The target is a chitin-binding type-2 domain, a kind of small, cysteine-rich fold, and the binder is a 113-residue nanobody, numbered sequentially along its chain.

Target sequence: MRSFNLFAVLSYSVLAVAFTCPKEDIMRTKCMGPKDCLYPNPDNCETFIHCEVNADGVSGRPTVKKCPADLLWNDEKKWCDWPRYSTCPPCSAE

Starting nanobody: DVQLQASGGGSVQAGGSLRLSCVASQNIESFAPMGWYRQVPGSQRERVALIREDEADYAGSVEGRFTISRDNAKNSIYLQMNNLKPEDSAVYYCRAITYPDYWGQGTQVTVSS

Modelled complex:
Amino acid sequence: MRSFNLFAVLSYSVLAVAFTCPKEDIMRTKCMGPKDCLYPNPDNCETFIHCEVNADGVSGRPTVKKCPADLLWNDEKKWCDWPRYSTCPPCSAE
Amino acid sequence: DVQLQASGGGSVQAGGSLRLSCVASQNIESFAPMGWYRQVPGSQRERVALIREDEADYAGSVEGRFTISRDNAKNSIYLQMNNLKPEDSAVYYCRAITYPDYWGQGTQVTVSS
């Protein structure tokens, strides 16, 4: 049987988050506001990056989060929005 | 942390009207898009209406009969439901589309034929 372990392949995909949480934002806001520590994911406008503050109080752990269906990230407003209001670069249509 | 409190449900005859209210614990104008969803037993929650800052969007099944609105002074959104039909019977939920998501408790709407 030549089946490769699908789990090993998925593990590599999970390790692809390369974003570094800006320490200055964490130190300034402590991620306490509803718009704090949220960033665009340049790879997928249907998602955004949230940083959780680590125990040291100055660094963060990035996590990719999904917008609700049919919404795209608006980095100016810091929420998921209708596509025409999103801040993501125009993809195929433009 | 945002808390949402939905109210205004009840029983009404077909063709009647109801107005749902959702009060937020924070100013919702500059916070996030908000809206109403509904759920009948055995189905998933479906989107009914959304409002962002200056415009609204409706599910086709309610367009022309329902109106979503916002009152920033009361930190509230509303759903005016006119010409109600038995198929509008459901539990209605308000939602703030933020991270994390916030949902209100449901309010039951029952429309008798």

The site is rich in aromatic residues. The target's strands supply F48, H50, W73, W79, C80 and D81, its loops add L38, P68, L71 and W82, and R84 and Y85 sit in a helix. All structures here are computed, and each change is judged by a model's prediction, with nothing measured. Each round mutates the baseline, the best nanobody so far.

Round 1 combines S30H in CDR1 with R52H and D57F in CDR2. S30 grazes the target's K35, and D57 rests on its W82. R52 lies against the target's D81, W82 and Y85, forming a salt bridge to D81. The model finds the variant less likely to bind and cannot place it confidently. Losing the salt bridge is a plausible cause, though the mutations are not separated.

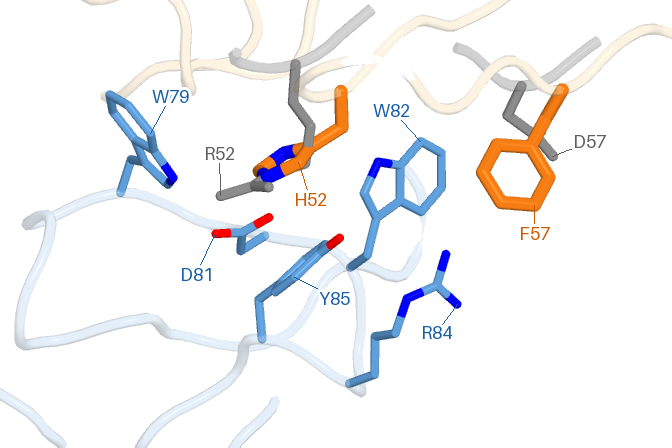
R52H and D57F near the target's D81, W82 and Y85, with old side chains in gray, new ones in orange and target residues in blue. In every panel, a dashed line is a polar contact in that particular model; the text goes by what most predictions agree on, which may be fewer bonds.

Round 2 tries R52E, plus R95S and Y99F in CDR3. R52 pairs with the target's D81 and R95 leans on its P68, while Y99 contacts its F48, H50 and K65 and hydrogen-bonds to that lysine. Predicted binding becomes less likely, with no reliable pose. A glutamate at 52 would face the negative D81, so repulsion may contribute.

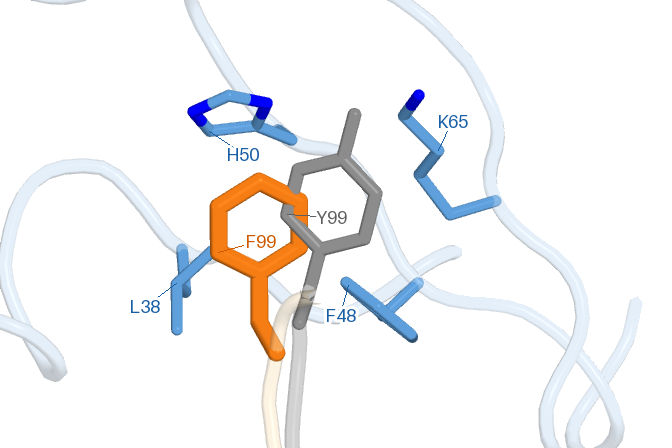
Y99F with the target's L38, F48, H50 and K65.

Round 3 makes E29R, L50R and Y99S. E29 and L50 only brush the target's W79 and W82, respectively, and Y99 sits against its F48, H50 and K65. By the model, this design is about as likely to bind, so the baseline stays. R29 still skims W79, R50 hydrogen-bonds to the backbone of the target's A69, and S99 touches its L38 and F48. The new bond may offset the lost ring.

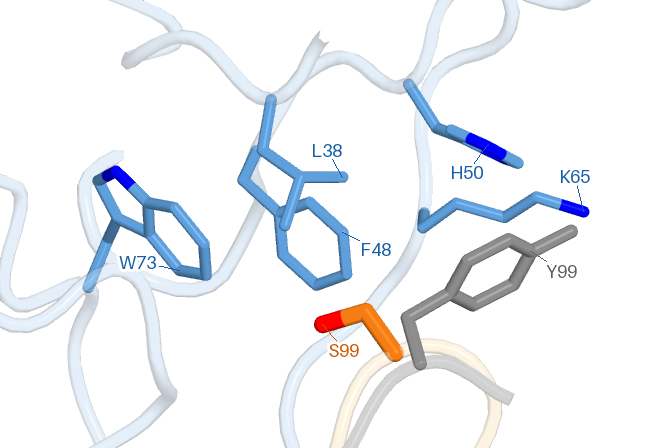
Y99S among the target's L38, F48, H50, K65 and W73.

Round 4 brings P33V, D57E and R95I, replacing residues that lie on the target's W79, W82 and P68, respectively. The result is less likely to bind, the model says, and has no dependable placement. With all those contacts disturbed at once, no single cause stands out.

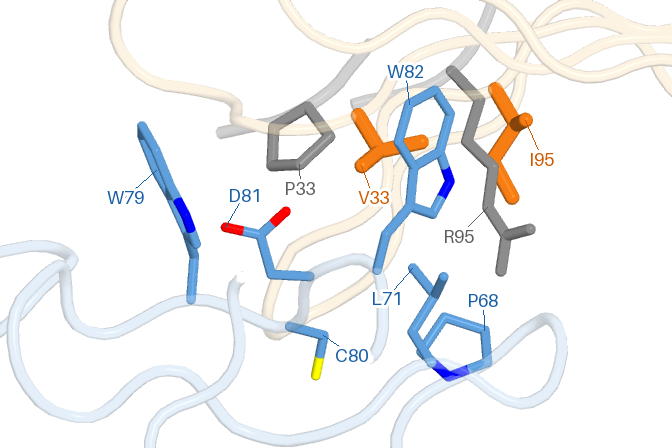
P33V and R95I with the target's P68, L71, W79 and W82.

Round 5 tests E55K, A56T and Y99R. E55 lies against the target's W82 and Y85, hydrogen-bonds to Y85 and forms a salt bridge with R84. A56 grazes W82, and Y99 meets F48, H50 and K65. The model rates binding less likely and settles on no pose. Positive side chains facing the target's R84 and K65 are reasonable suspects.

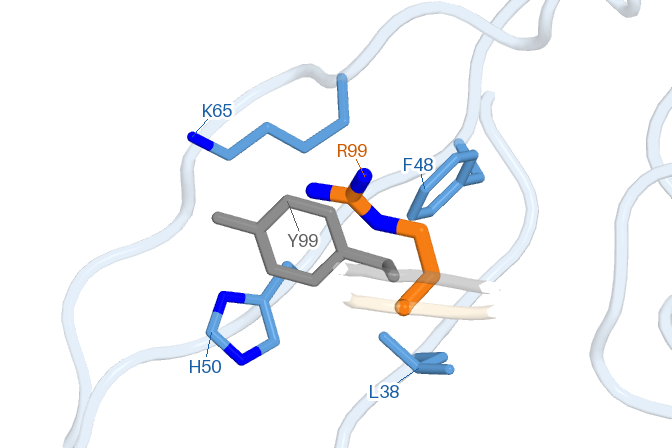
Y99R laid onto the earlier design's pose, beside the target's F48, H50 and K65.

Round 6 changes only L50N, at a CDR2 leucine in faint contact with the target's W82. Binding is predicted to be less likely, and the pose becomes uncertain. So light a contact hardly explains this; the leucine may help support the nanobody's own binding surface.

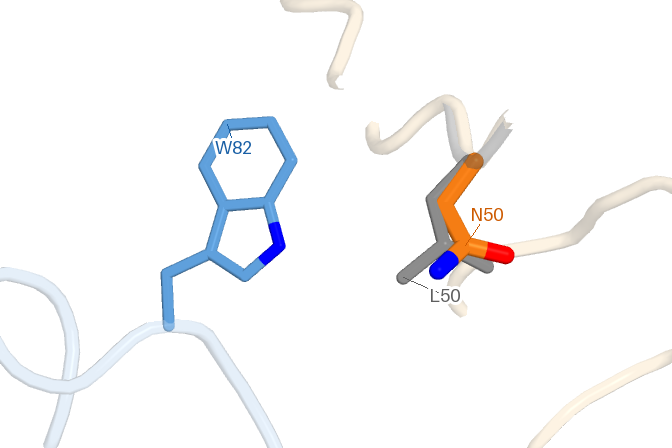
L50N laid onto the earlier design's pose, near the target's W82.

Round 7 swaps the same leucine, at the edge of the target's W82, for valine: L50V. This variant is also less likely to bind by the model, which finds no convincing pose. Being hydrophobic is apparently not enough. Since the long arginine was tolerated alongside other mutations, reach may matter here.

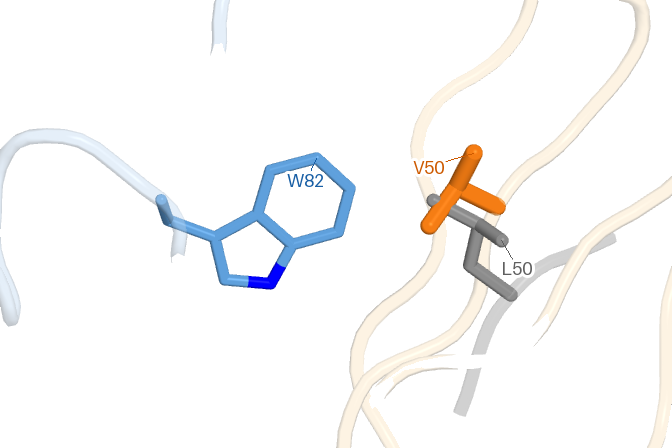
L50V beside the target's W82.

Round 8 combines E29S, P33L and Y99F. E29 skims the target's W79, P33 rests on it, and Y99 lies against F48, H50 and K65. The model judges this design more likely to bind, and it becomes the baseline with all three mutations. S29 makes no lasting contact, while L33 reaches the target's L71, D81 and W82. F99 gives up the hydrogen bond but keeps the tyrosine's neighbors and adds L38. Better hydrophobic packing is a likely reason, though the credit belongs to the set.

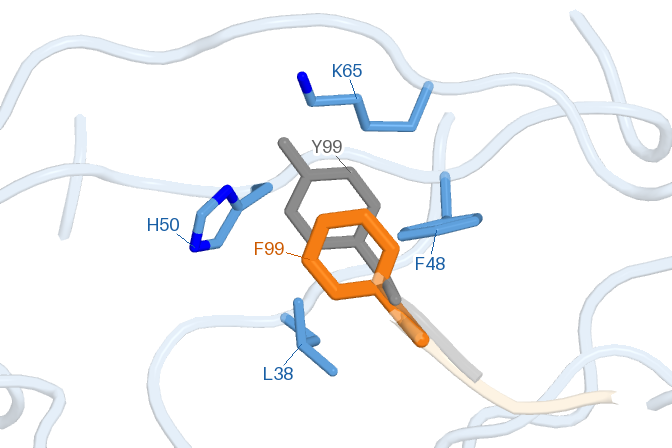
Y99F with the target's L38, F48, H50 and K65.

Round 9 applies A32V, L33I and A56D. A32 sits on the target's W79, L33 contacts its L71, D81 and W82, and A56 brushes W82. Predicted binding becomes far less likely, with no trustworthy pose. Valine and isoleucine both branch next to the backbone and may crowd CDR1, but the new charge at 56 could also matter.

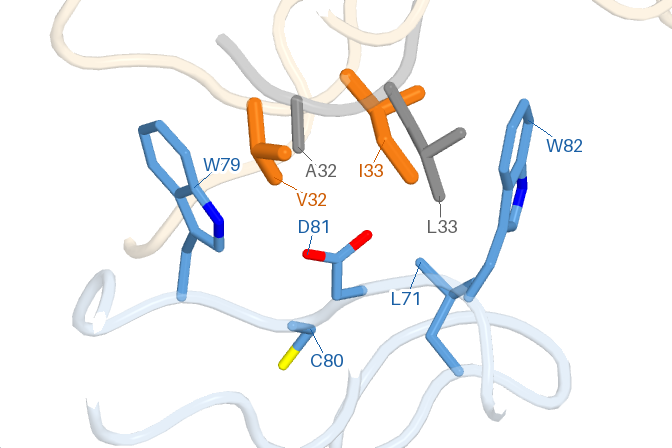
L33I and A32V near the target's L71, W79, D81 and W82.

Round 10 makes the single mutation P100S, at a CDR3 proline with no stable target contact. By the model, the nanobody is now far more likely to bind, and S100 joins the baseline. The serine itself only grazes the target's P68, but its neighbors shift. The binder's T98 gains a backbone-to-backbone hydrogen bond with the target's C80, F99 trades H50 for W73, and D101 settles on P68. Meanwhile R95 eases off P68, and L33 leaves D81. Removing the rigid proline probably lets CDR3 lie better along the target's strand.

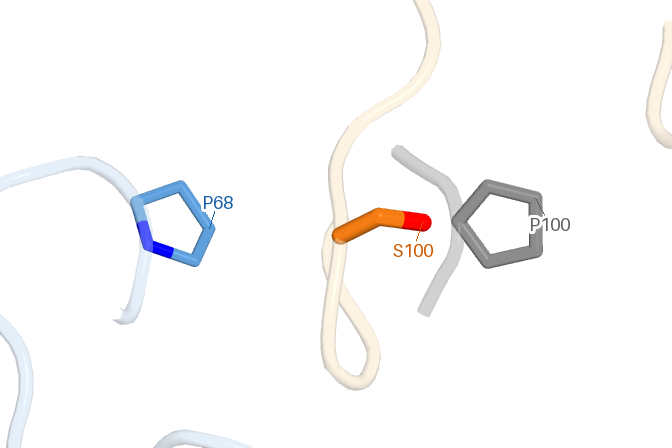
P100S next to the target's P68.

Round 11 tries S30G, R95K and D101E. S30 skims the target's W79, R95 lightly touches its P68 and A69, and D101 rests on P68. The modelled likelihood of binding is essentially unchanged, and the baseline stands. G30 and E101 keep the old contacts, K95 has no lasting one, and the binder's R52 packs less against the target's D81. These peripheral positions seem to tolerate modest swaps.

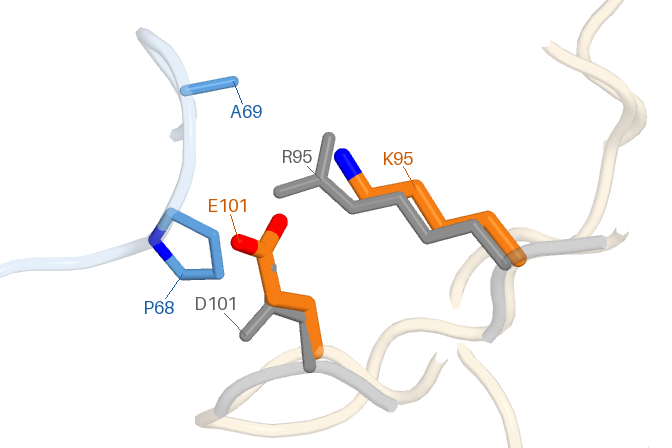
D101E and R95K near the target's P68 and A69.

Round 12 adds a hydroxyl with F31Y, at a CDR1 residue that only brushes the target's W79. The model considers binding far less likely. Y31 brushes W79 just as before, so the contacts offer no explanation. Perhaps the hydroxyl disturbs packing within the nanobody's loop.

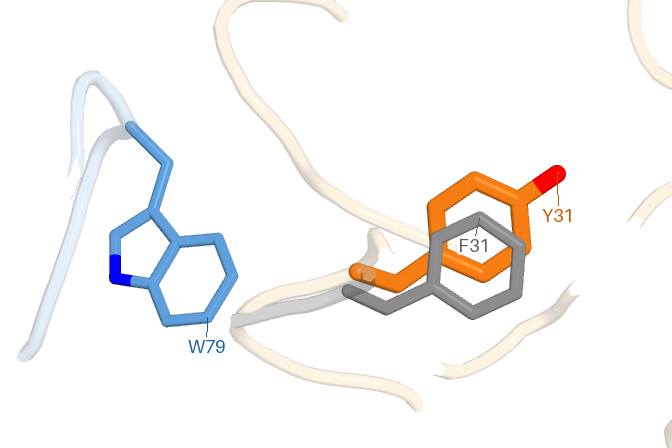
F31Y beside the target's W79.

Round 13 introduces L33R, R52Q and F99A. L33 lies on the target's L71 and W82, R52 holds the salt bridge to its D81, and F99 nestles against its L38, F48 and W73. This combination is far less likely to bind by the model, which cannot position it reliably. It puts charge on a hydrophobic patch, removes a salt bridge and strips away a ring, any of which could be costly.

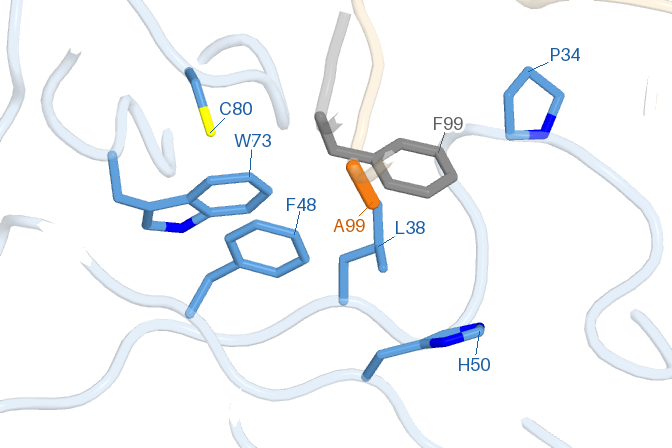
F99A among the target's L38, F48 and W73.

Round 14 makes E55R, F99R and D101E. E55 pairs with the target's R84 and Y85, F99 contacts its L38, F48 and W73, and D101 touches its P68. The prediction is that binding is far less likely. R55 now puts a positive charge close to R84. R99 keeps the ring's neighbors and hydrogen-bonds to the backbone of the target's P34, E101 stays on P68, and L50 moves onto W82. D101E was tolerated in round 11, which points toward the arginines, through repulsion at 55 or charge amid hydrophobic residues at 99.

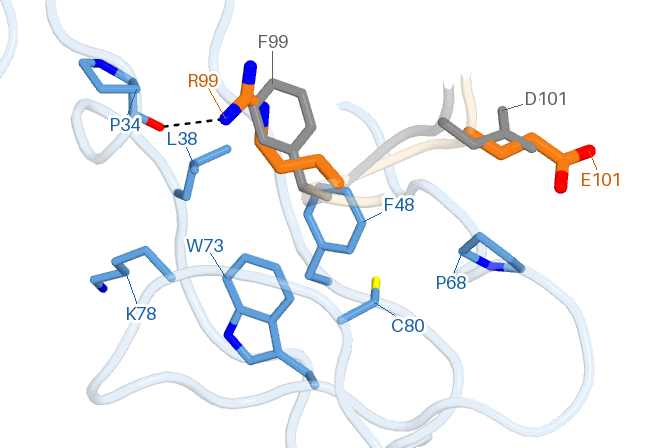
F99R and D101E with the target's P34, L38, F48, P68 and W73.

Round 15 combines A32V, L50M and D101L. A32 sits on the target's W79, L50 grazes its W82, and D101 leans on its P68. Here the model finds binding far less likely and offers no firm pose. A32V also appeared in round 9, hinting that space beside W79 is tight, but it has not been tested alone.

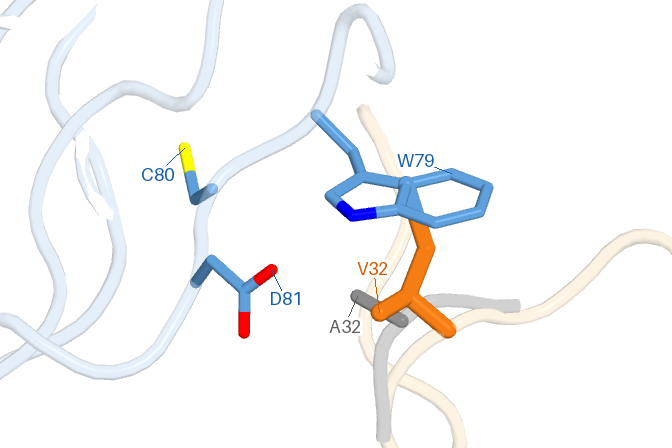
A32V near the target's W79, C80 and D81.

Round 16 tests L33I, L50V and S100F. L33 contacts the target's L71 and W82, while L50 and S100 just skim its W82 and P68, respectively. The variant comes out far less likely to bind in the model. Each new residue keeps its predecessor's contacts, leaving the drop unexplained, although L50V was already unfavorable alone in round 7.

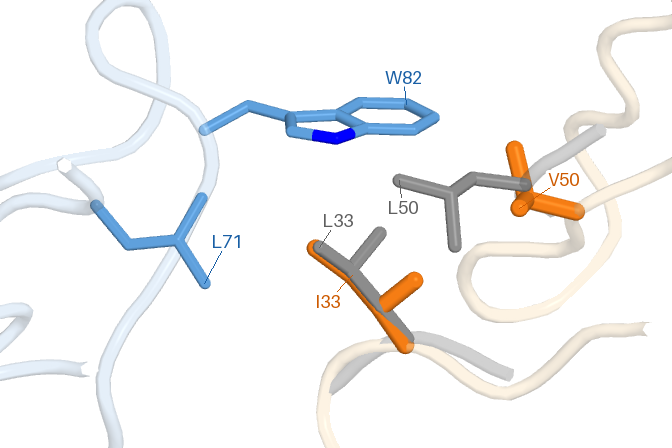
L33I and L50V beside the target's L71 and W82.

Round 17 isolates F99L, replacing the ring that lies against the target's L38, F48 and W73. By the model, binding is far less likely. L99 touches the same residues, the binder's L50 moves onto W82, and its E53 gains a salt bridge with the target's K77. However, T98 loses its backbone hydrogen bond to the target's C80. In this arrangement of CDR3, the flat ring may be what holds the neighboring backbone in place.

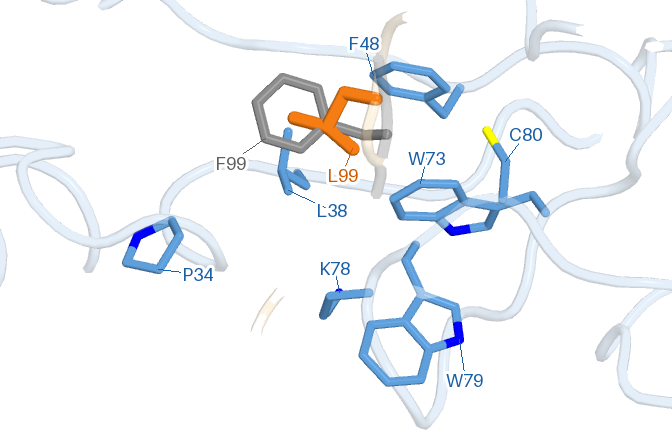
F99L among the target's L38, F48, W73 and C80.

Round 18 makes S30D, D54E and T98N. S30 brushes the target's W79, D54 has no lasting contact, and T98 bonds through its backbone to the target's C80. The model rates this design more likely to bind, and all three mutations are kept. D30 still brushes W79, E54 stays clear, and N98 preserves the backbone bond, so the contacts do not account for the gain.

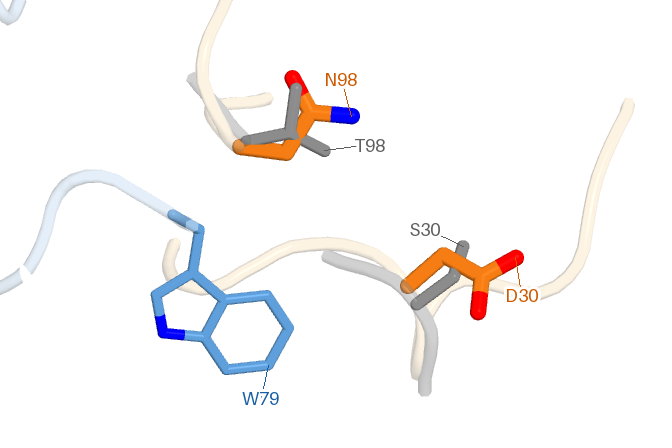
T98N and S30D with the target's W79.

That design is the overall best, carrying E29S, S30D, P33L, D54E, T98N, Y99F and P100S. The model finds it far more likely to bind than the starting nanobody, though confidence in the predicted interface is only moderate.

Final nanobody: DVQLQASGGGSVQAGGSLRLSCVASQNISDFALMGWYRQVPGSQRERVALIREEEADYAGSVEGRFTISRDNAKNSIYLQMNNLKPEDSAVYYCRAINFSDYWGQGTQVTVSS

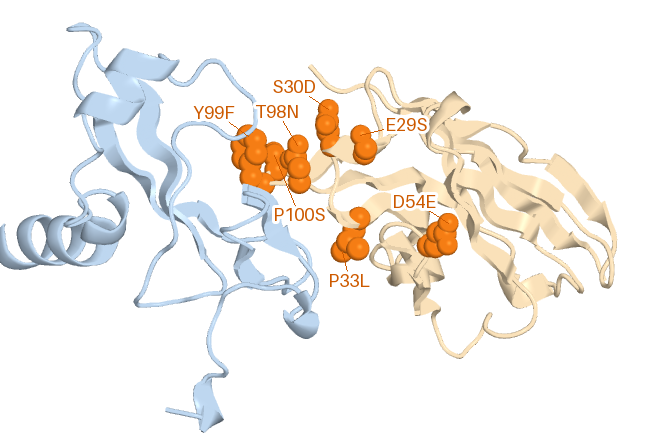
The final complex, with the target in pale blue, the binder in pale orange and side chains that differ from the start as orange spheres.

Against this target, the predictions favor a CDR3 that can hydrogen-bond through the backbone of position 98 to the target's C80, with serine in place of proline at 100. They favor phenylalanine at 99 against the target's L38, F48 and W73, flanked by I97 on its P68 and L71 and by D101 on P68. In CDR1, they favor a small A32 on the target's W79 and a leucine at 33 on its L71 and W82. In CDR2, they favor matched charges, R52 opposite the target's D81 and E55 opposite its R84, with both side chains and D57 lying against W82.

The clearest things to avoid, by the model, are leucine at 99, tyrosine at 31, and asparagine or valine at 50, each unfavorable on its own, even though F31 and L50 hardly reach the target. Reversing the charges at 52 or 55 and placing valine or isoleucine at 32 or 33 also look unfavorable, though that evidence comes only from combined mutations.